User: The target is a DUF104 domain-containing protein from Chloroflexota: MIYKVSYVVVGKKHPGEIINMDTPPRVGDRVQLGDEMFEITEVVDLMPPRGEFAYLHATCRPVKQTSSTTETEDH

The starting binder is a nanobody: QVKLQESGGGLVQPGESLTLSCAVSVRTSDLLMSGWYRQAPGKQREMVASILIGGLTDYLDSVKGRFTVSRDNTKNTVKLQMNSLKPEDTAIYYCNAAQKVSSGADHYWGQGTQVTVSS

A model of the two together, with the target as the first chain:
Amino acid sequence: MIYKVSYVVVGKKHPGEIINMDTPPRVGDRVQLGDEMFEITEVVDLMPPRGEFAYLHATCRPVKQTSSTTETEDH
Amino acid sequence: QVKLQESGGGLVQPGESLTLSCAVSVRTSDLLMSGWYRQAPGKQREMVASILIGGLTDYLDSVKGRFTVSRDNTKNTVKLQMNSLKPEDTAIYYCNAAQKVSSGADHYWGQGTQVTVSS
């Protein structure tokens, strides 16, 4: 089964991307779009599977972190 | 419910152009996806062109470079410009939309408009 996935970014300006995949995206997965990493927050079926492919929408947001505090620092 | 009404089909000669239009009864800016599918006699319905809520577009390989999908969010219409038409493009063309609901999407289809390219 081929999954055609439209990734749409929220939380910052980014054009998104359409990628063909052989496994479905899942909420919580990470995806790299361009040079940035994003976390998938929602997956919606745009067209039910019909034979050889499915069309999905994946909302995603930047992986925020890095962030400053993350590091682990110490403790 | 979302209502979709296509227009613009007709009979043309190879190499000519047509513009299909789809009037949408809700804000097109709120649709997860809208676009065009086609079905020729004896074949399965196939996606021809789509435009997604973020603005990206996607095309069937055999129409890339000849067809262009666009969306006018002020008029709530979706259009398909079809250039360099070939007999193989003969089909009923359907407007399609996916509207986000709670945790999924509802899918809507128009009644179709016939495009015939004479051979």

How does it sit on the target?

Reply: It has no reliably predicted placement. Every structure and binding outcome here is computed, not measured. Residues are numbered sequentially along each chain, not by an antibody scheme.

User: What does G104R, in the binder's CDR3, do?

Reply: Without a settled pose, Gly104 has no contacts to compare. The mutant ranks far better and becomes the parent sequence. Arg104 only grazes target Val44 and Asp45, so contacts don't explain the gain; replacing flexible glycine may steady the loop.

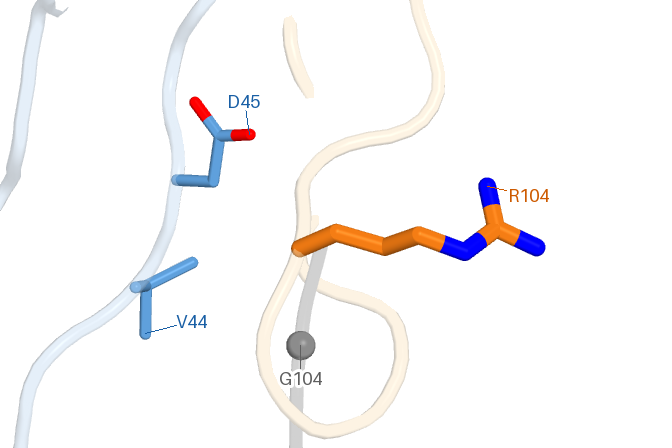
G104R near target Val44 and Asp45, with the old side chain gray, the new one orange and target residues blue. Each close-up shows one of several predicted models, with close polar atoms joined by dashes; only those that persist from model to model count as bonds in the text.

User: And L52F/H107L? In CDR2, Leu52 rests on target Ser6. In CDR3, His107 hydrogen-bonds to the backbone of target Leu46 and Met47 and lies against residues 47 to 49.

Reply: The modelled interaction gets much stronger, and both changes are kept. Phe52 spans target Ser6, Ile18, Leu46 and Tyr55, while Leu107 packs against target Met47, as binder Met33 and Tyr37 now do. Binder Ser103 loses a backbone hydrogen bond to target Asp45. Broader hydrophobic packing probably outweighs the lost bonds, though neither change can be credited alone.

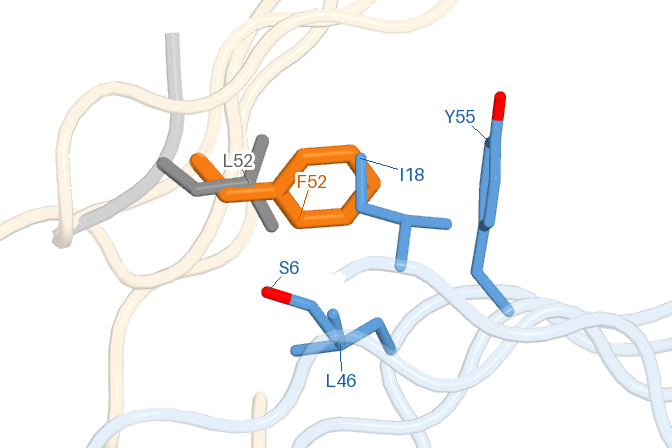
L52F with target Ser6, Ile18, Leu46 and Tyr55.

User: What about I53F/R104L? Ile53, in CDR2, brushes target Val8 and His57, and Arg104 brushes target Val44.

Reply: That is a large predicted loss. Phe53 settles on target Val8 and Leu104 stays peripheral, but binder Ser50 loses its hydrogen bond to target Tyr55. The added bulk may displace CDR2, or the arginine may matter indirectly.

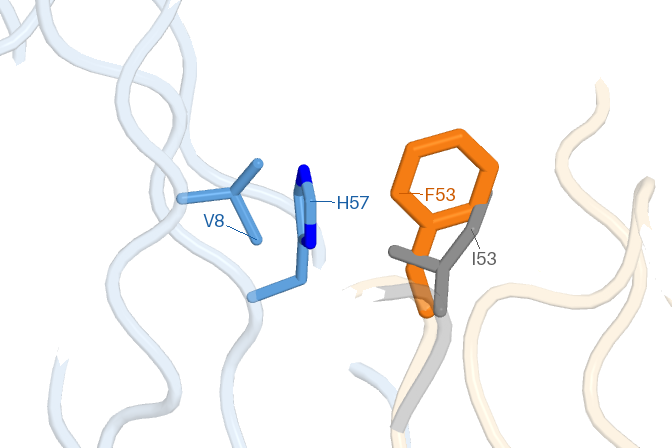
I53F with target Val8 and His57.

User: F52T/L107D replaces the ring on target Ser6, Ile18, Leu46 and Tyr55, and the leucine on target Met47. How does it fare?

Reply: It ranks far worse. Thr52 hardly reaches target Ser6 and Ile18, and binder Ser50 lets go of target Tyr55. Asp107 gains a salt bridge to target Arg50, which apparently cannot replace the hydrophobic packing.

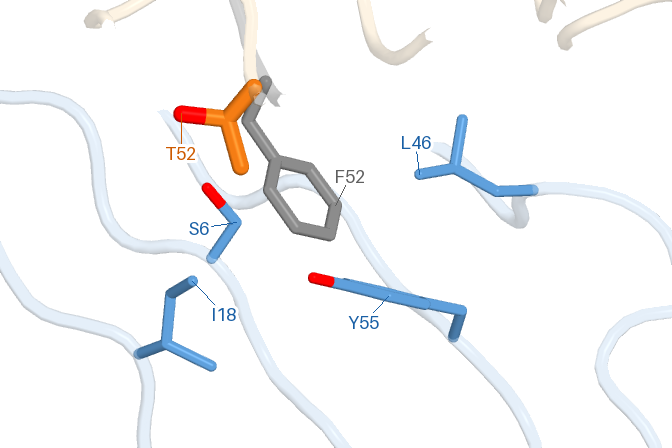
F52T with target Ser6, Ile18, Leu46 and Tyr55.

User: In CDR2, Thr57 skims target Ile18, while Asp58 makes a salt bridge to target Lys4 and a hydrogen bond to target Tyr55. What happens with T57E/D58N?

Reply: The pair is predicted to be strongly deleterious. Glu57 adds no contact, neutral Asn58 merely rests on target Lys4, and binder Ser50 releases target Tyr55. Losing the aspartate's bonds is the likelier cause.

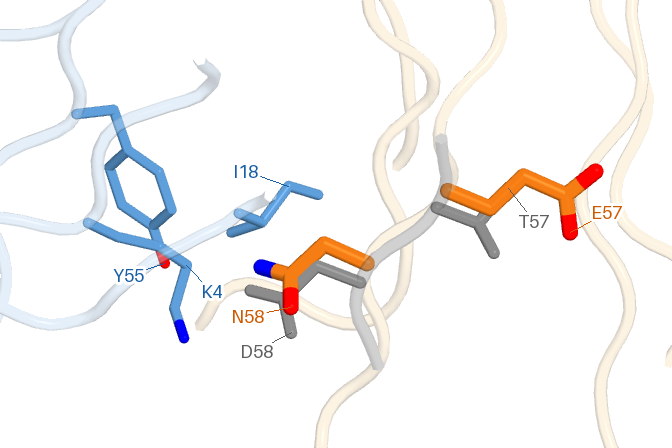
T57E/D58N with target Lys4, Ile18 and Tyr55.

User: And S50T/G54S, also in CDR2? Ser50 packs against and hydrogen-bonds to target Tyr55, and Gly54 just reaches target Val8.

Reply: This is predicted to be beneficial, so both join the parent sequence. Thr50 keeps the same interactions, and Ser54 lightly meets target Ser6, Val8 and Pro15. The contacts change little; either residue might help by stiffening CDR2.

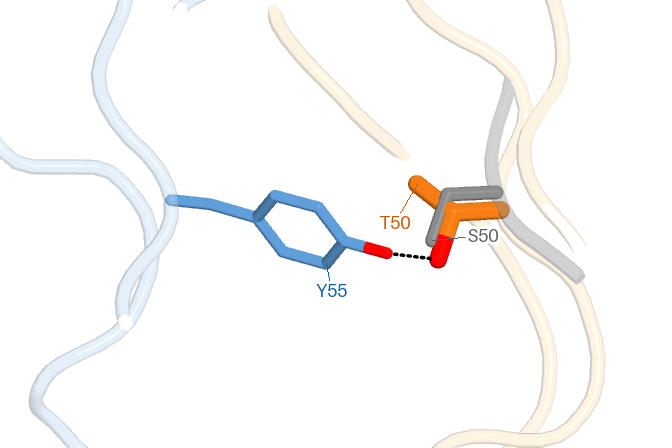
S50T with target Tyr55.

User: Leu56, in CDR2, lies along target Gly16, Glu17 and Ile18. What does L56W do?

Reply: The modelled interaction gets weaker. Trp56 covers the same stretch and adds hydrogen bonds to the backbone of target Pro15 and Gly16. Contacts don't account for the loss, though the rigid ring may fit less comfortably.

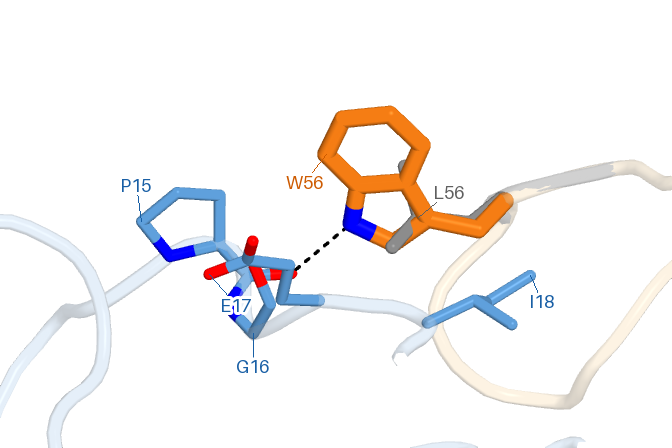
L56W with target Pro15, Gly16, Glu17 and Ile18.

User: How about K100R, where the CDR3 lysine forms a salt bridge with target Glu42?

Reply: It is predicted to be neutral, so Lys100 stays. Arginine keeps the bridge, although binder Leu32 slips off target Val44. Either positive side chain seems to serve.

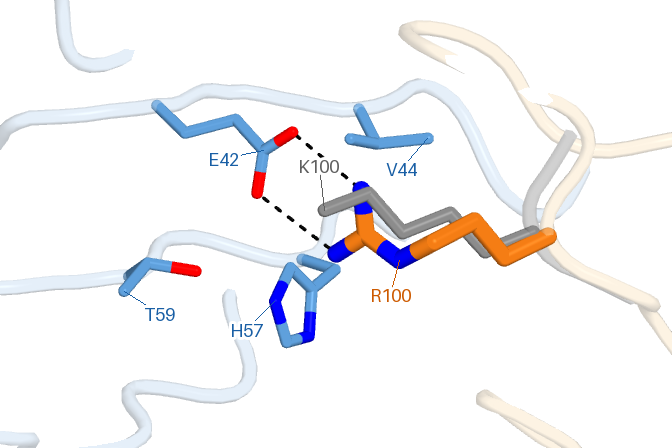
K100R with target Glu42, Val44, His57 and Thr59.

User: T50S/L107H restores two starting residues, replacing threonine on target Tyr55 and leucine on target Met47. What follows?

Reply: A large predicted loss. Ser50 touches target Tyr55 without a hydrogen bond, His107 shifts to target Leu46 and bonds to its backbone, and binder Met33 leaves target Met47. Reduced packing around that methionine may contribute, but the two effects can't be separated.

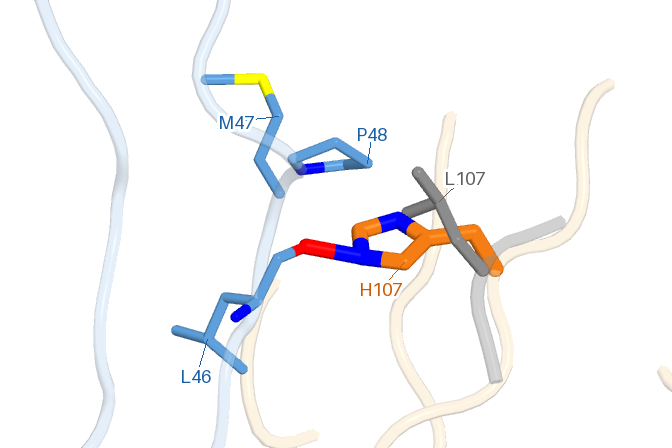
L107H with target Leu46, Met47 and Pro48.

User: And F52Q/S102L? Phe52 covers its patch around target Leu46 and Tyr55, while Ser102, in CDR3, grazes target Glu42.

Reply: The mutant ranks far worse. Gln52 hydrogen-bonds to target Ser6 and retains Ile18, but loses Leu46 and Tyr55. Leu102 remains marginal, so the missing ring is the probable cause.

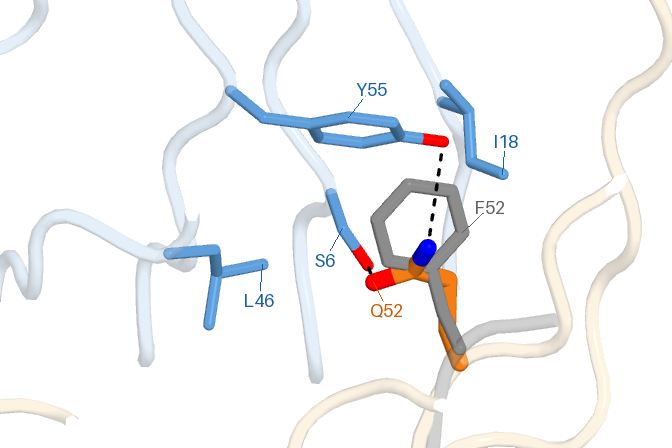
F52Q with target Ser6, Ile18, Leu46 and Tyr55.

User: What of S54T/S103Y? Ser54 lightly meets target Ser6, Val8 and Pro15, and CDR3's Ser103 skims target Glu42 and Val44.

Reply: It ranks about the same, and the parent sequence stands. Thr54 packs against target Val8, Tyr103 makes little contact, and binder Leu32 loses target Val44. These edge positions appear to tolerate larger residues.

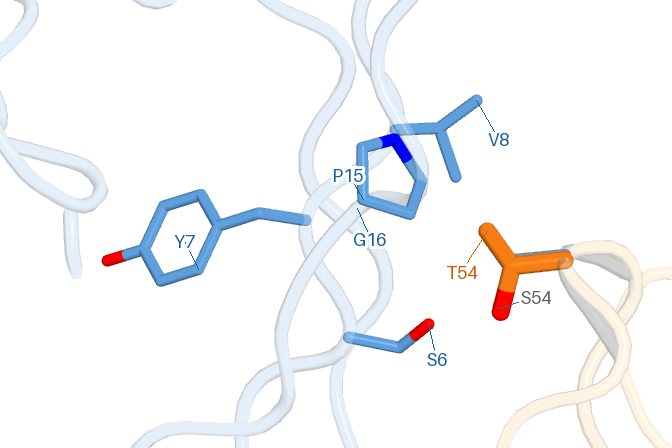
S54T with target Ser6, Tyr7, Val8, Pro15 and Gly16.

User: Ala105, in CDR3, is just within reach of target Val44, Asp45 and Leu46. How does A105V do?

Reply: It is predicted to be deleterious. Val105 presses on target Val44 and Leu46, while binder Leu32 loses target Val44. The branched side chain may be crowding an existing contact.

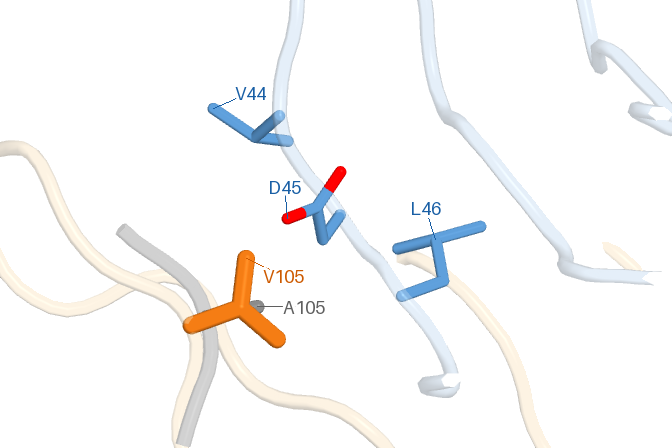
A105V with target Val44, Asp45 and Leu46.

User: And M33L/L56R? Met33, in CDR1, contacts target Leu46, Met47 and Tyr55, and Leu56 lines target Gly16 to Ile18.

Reply: The modelled interaction weakens. Shorter Leu33 no longer reaches target Met47, which may be the cost. Arg56 keeps its packing and bonds to the backbone of target Gly16, but as with tryptophan, extra bonding brings no evident benefit.

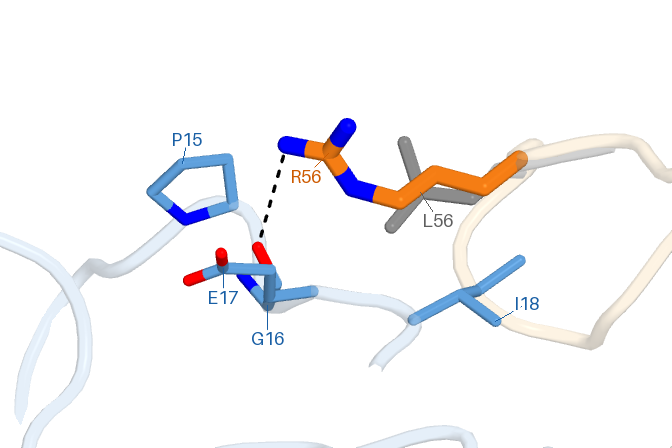
L56R with target Pro15, Gly16, Glu17 and Ile18.

User: F52Y adds a hydroxyl to the ring on target Ser6, Ile18, Leu46 and Tyr55. What is the effect?

Reply: It is predicted to be highly deleterious. Tyr52 loses target Tyr55, binder Met33 loses target Met47 and Tyr55, and binder Met47 leaves target Phe53. The site probably has no room for the polar group, so neighboring contacts shift.

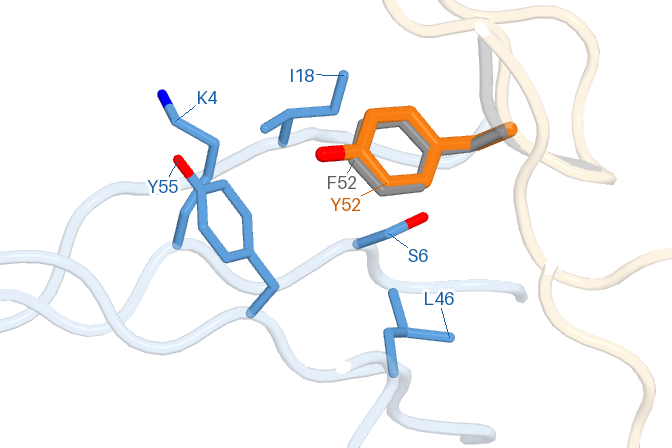
F52Y with target Lys4, Ser6, Ile18, Leu46 and Tyr55.

User: What about L56G/S103G, removing the side chains along target Gly16 to Ile18 and near target Glu42 and Val44?

Reply: The modelled interaction gets much weaker. Gly56 scarcely meets target Ile18, while Gly103 stays peripheral. Lost leucine packing is a likely reason, and two glycines may also loosen the loops.

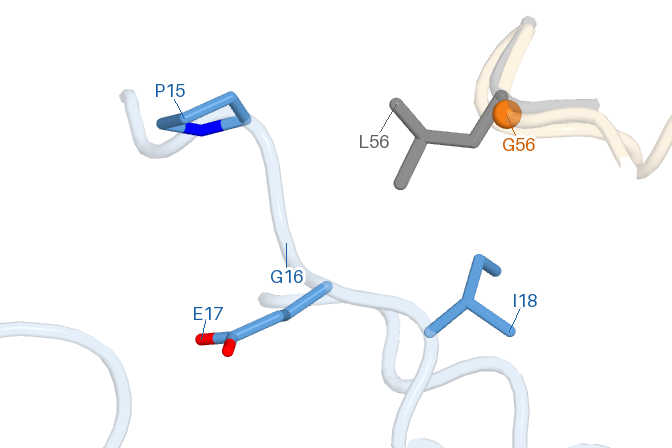
L56G with target Pro15, Gly16, Glu17 and Ile18.

User: Leu32, in CDR1, sits on target Val44, Leu46 and His57, and Thr57 skims target Ile18. How does L32Y/T57I compare?

Reply: It ranks worse. Both new residues keep the same partners, and binder Trp109 gains target Arg50, but binder Lys100 loses its salt bridge to target Glu42. The larger tyrosine may push that pair apart.

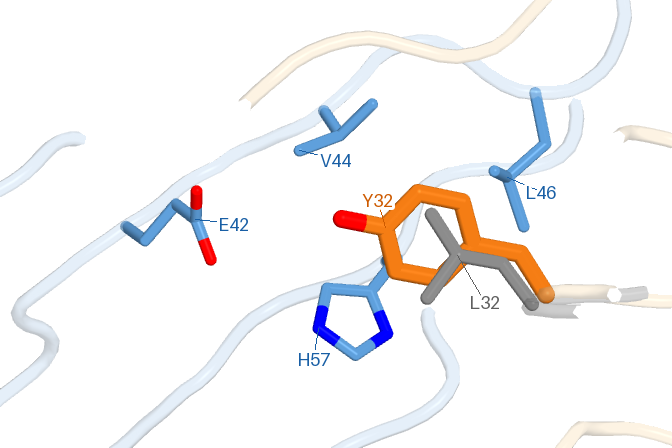
L32Y with target Glu42, Val44, Leu46 and His57.

User: And L32Y/L107P, with that same change plus one at the leucine on target Met47?

Reply: Here the predicted loss is large. Tyr32 and Pro107 retain their partners, but the salt bridge to target Glu42 breaks again, pointing to the shared tyrosine. Proline may additionally distort CDR3.

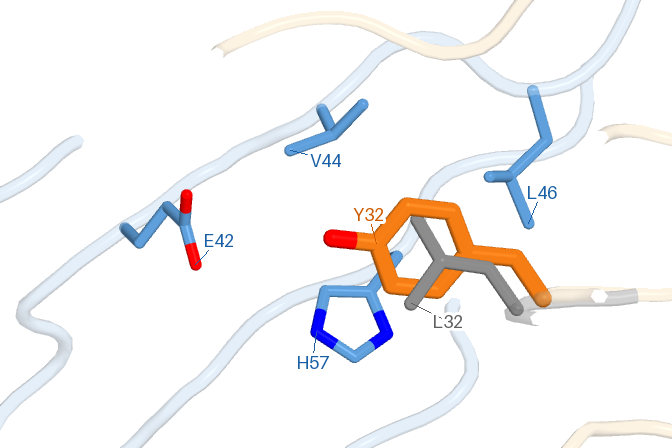
L32Y with target Glu42, Val44, Leu46 and His57.

User: What does D58L/L107D do? Asp58 bonds to target Lys4 and Tyr55, and Leu107 rests on target Met47.

Reply: The mutant ranks far worse. Leu58 packs against target Lys4 and Ile18 but can make neither bond, and Asp107 has only faint contacts. Binder Thr50 loses its hydrogen bond to target Tyr55, and binder Met47 leaves target Phe53 and Tyr55. Both changes seem mismatched, putting a hydrocarbon at a polar site and a charge at a nonpolar one.

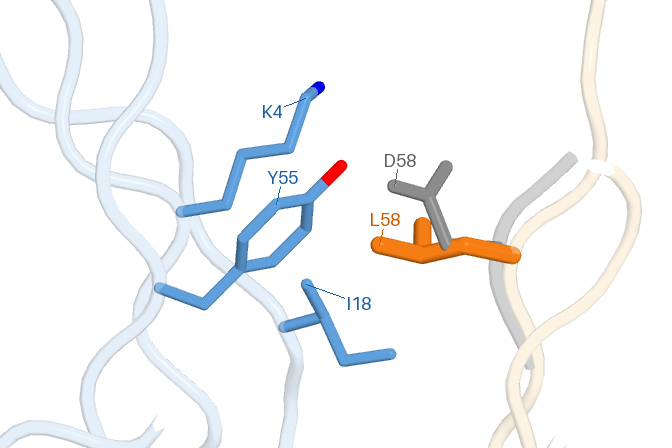
D58L with target Lys4, Ile18 and Tyr55.

User: And A98Y/L107R, in CDR3? Ala98 grazes target Leu46, and Leu107 lies on target Met47.

Reply: It is a predicted loss. Tyr98 packs against target Leu46 and Met47 and bonds to the latter's backbone, but Arg107 hardly touches that methionine. Binder Met33 loses it too, and binder Thr50 loses its bond to target Tyr55. The new ring seems to gain contacts at its neighbors' expense.

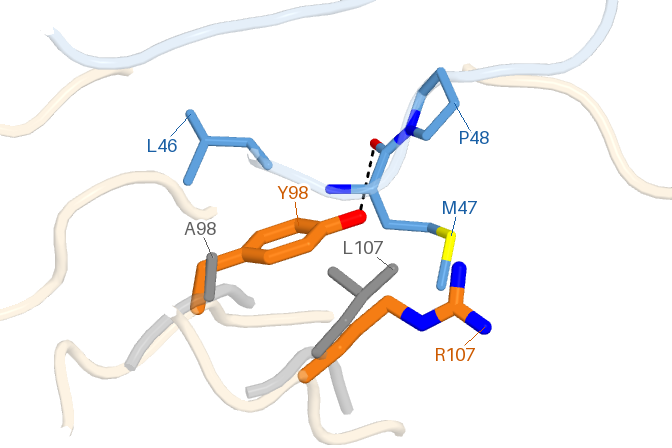
A98Y/L107R with target Leu46, Met47 and Pro48.

User: Which design is best overall?

Reply: The one carrying S50T/L52F/G54S/G104R/H107L, which ranks far better than the start and has a confidently predicted interface: QVKLQESGGGLVQPGESLTLSCAVSVRTSDLLMSGWYRQAPGKQREMVATIFISGLTDYLDSVKGRFTVSRDNTKNTVKLQMNSLKPEDTAIYYCNAAQKVSSRADLYWGQGTQVTVSS

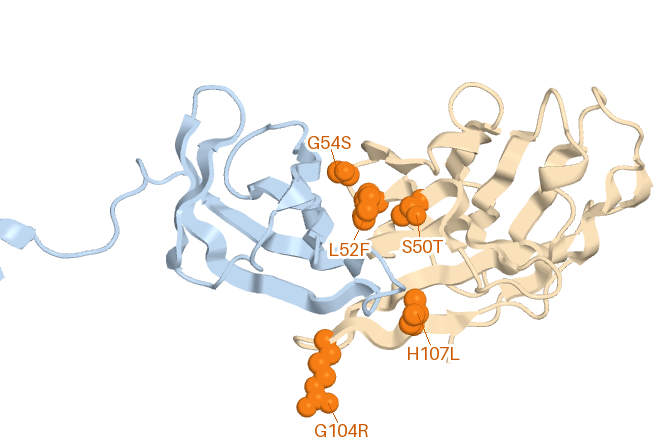
The final complex, with the target pale blue, the binder pale orange and side chains that differ from the start as orange spheres.

User: So what does this target want from a binder?

Reply: The predictions favor hydrophobic cover over its strands. On the binder, that means phenylalanine at 52 against target Ile18, Leu46 and Tyr55, with Leu32 and Met33 alongside and Leu56 along target Gly16 to Ile18. Binder Met33, Leu107 and framework Tyr37 and Trp109 surround target Met47, while framework Met47 covers target Phe53 and Tyr55.

They also favor a few matched polar contacts: binder Thr50 and Asp58 bonding to target Tyr55, Asp58 pairing with target Lys4, and lysine or arginine at 100 facing target Glu42. Binder Ser54 and Arg104 are retained, though their roles are unclear.

They disfavor polar residues at binder position 52, even tyrosine, and extra bulk at 56 or 105. Judging from paired changes, they also disfavor tyrosine at 32, glycine at 56, a neutral residue at 58, and charge or proline at 107. An added hydrogen bond or salt bridge is no assurance of a predicted gain, especially when existing packing is lost.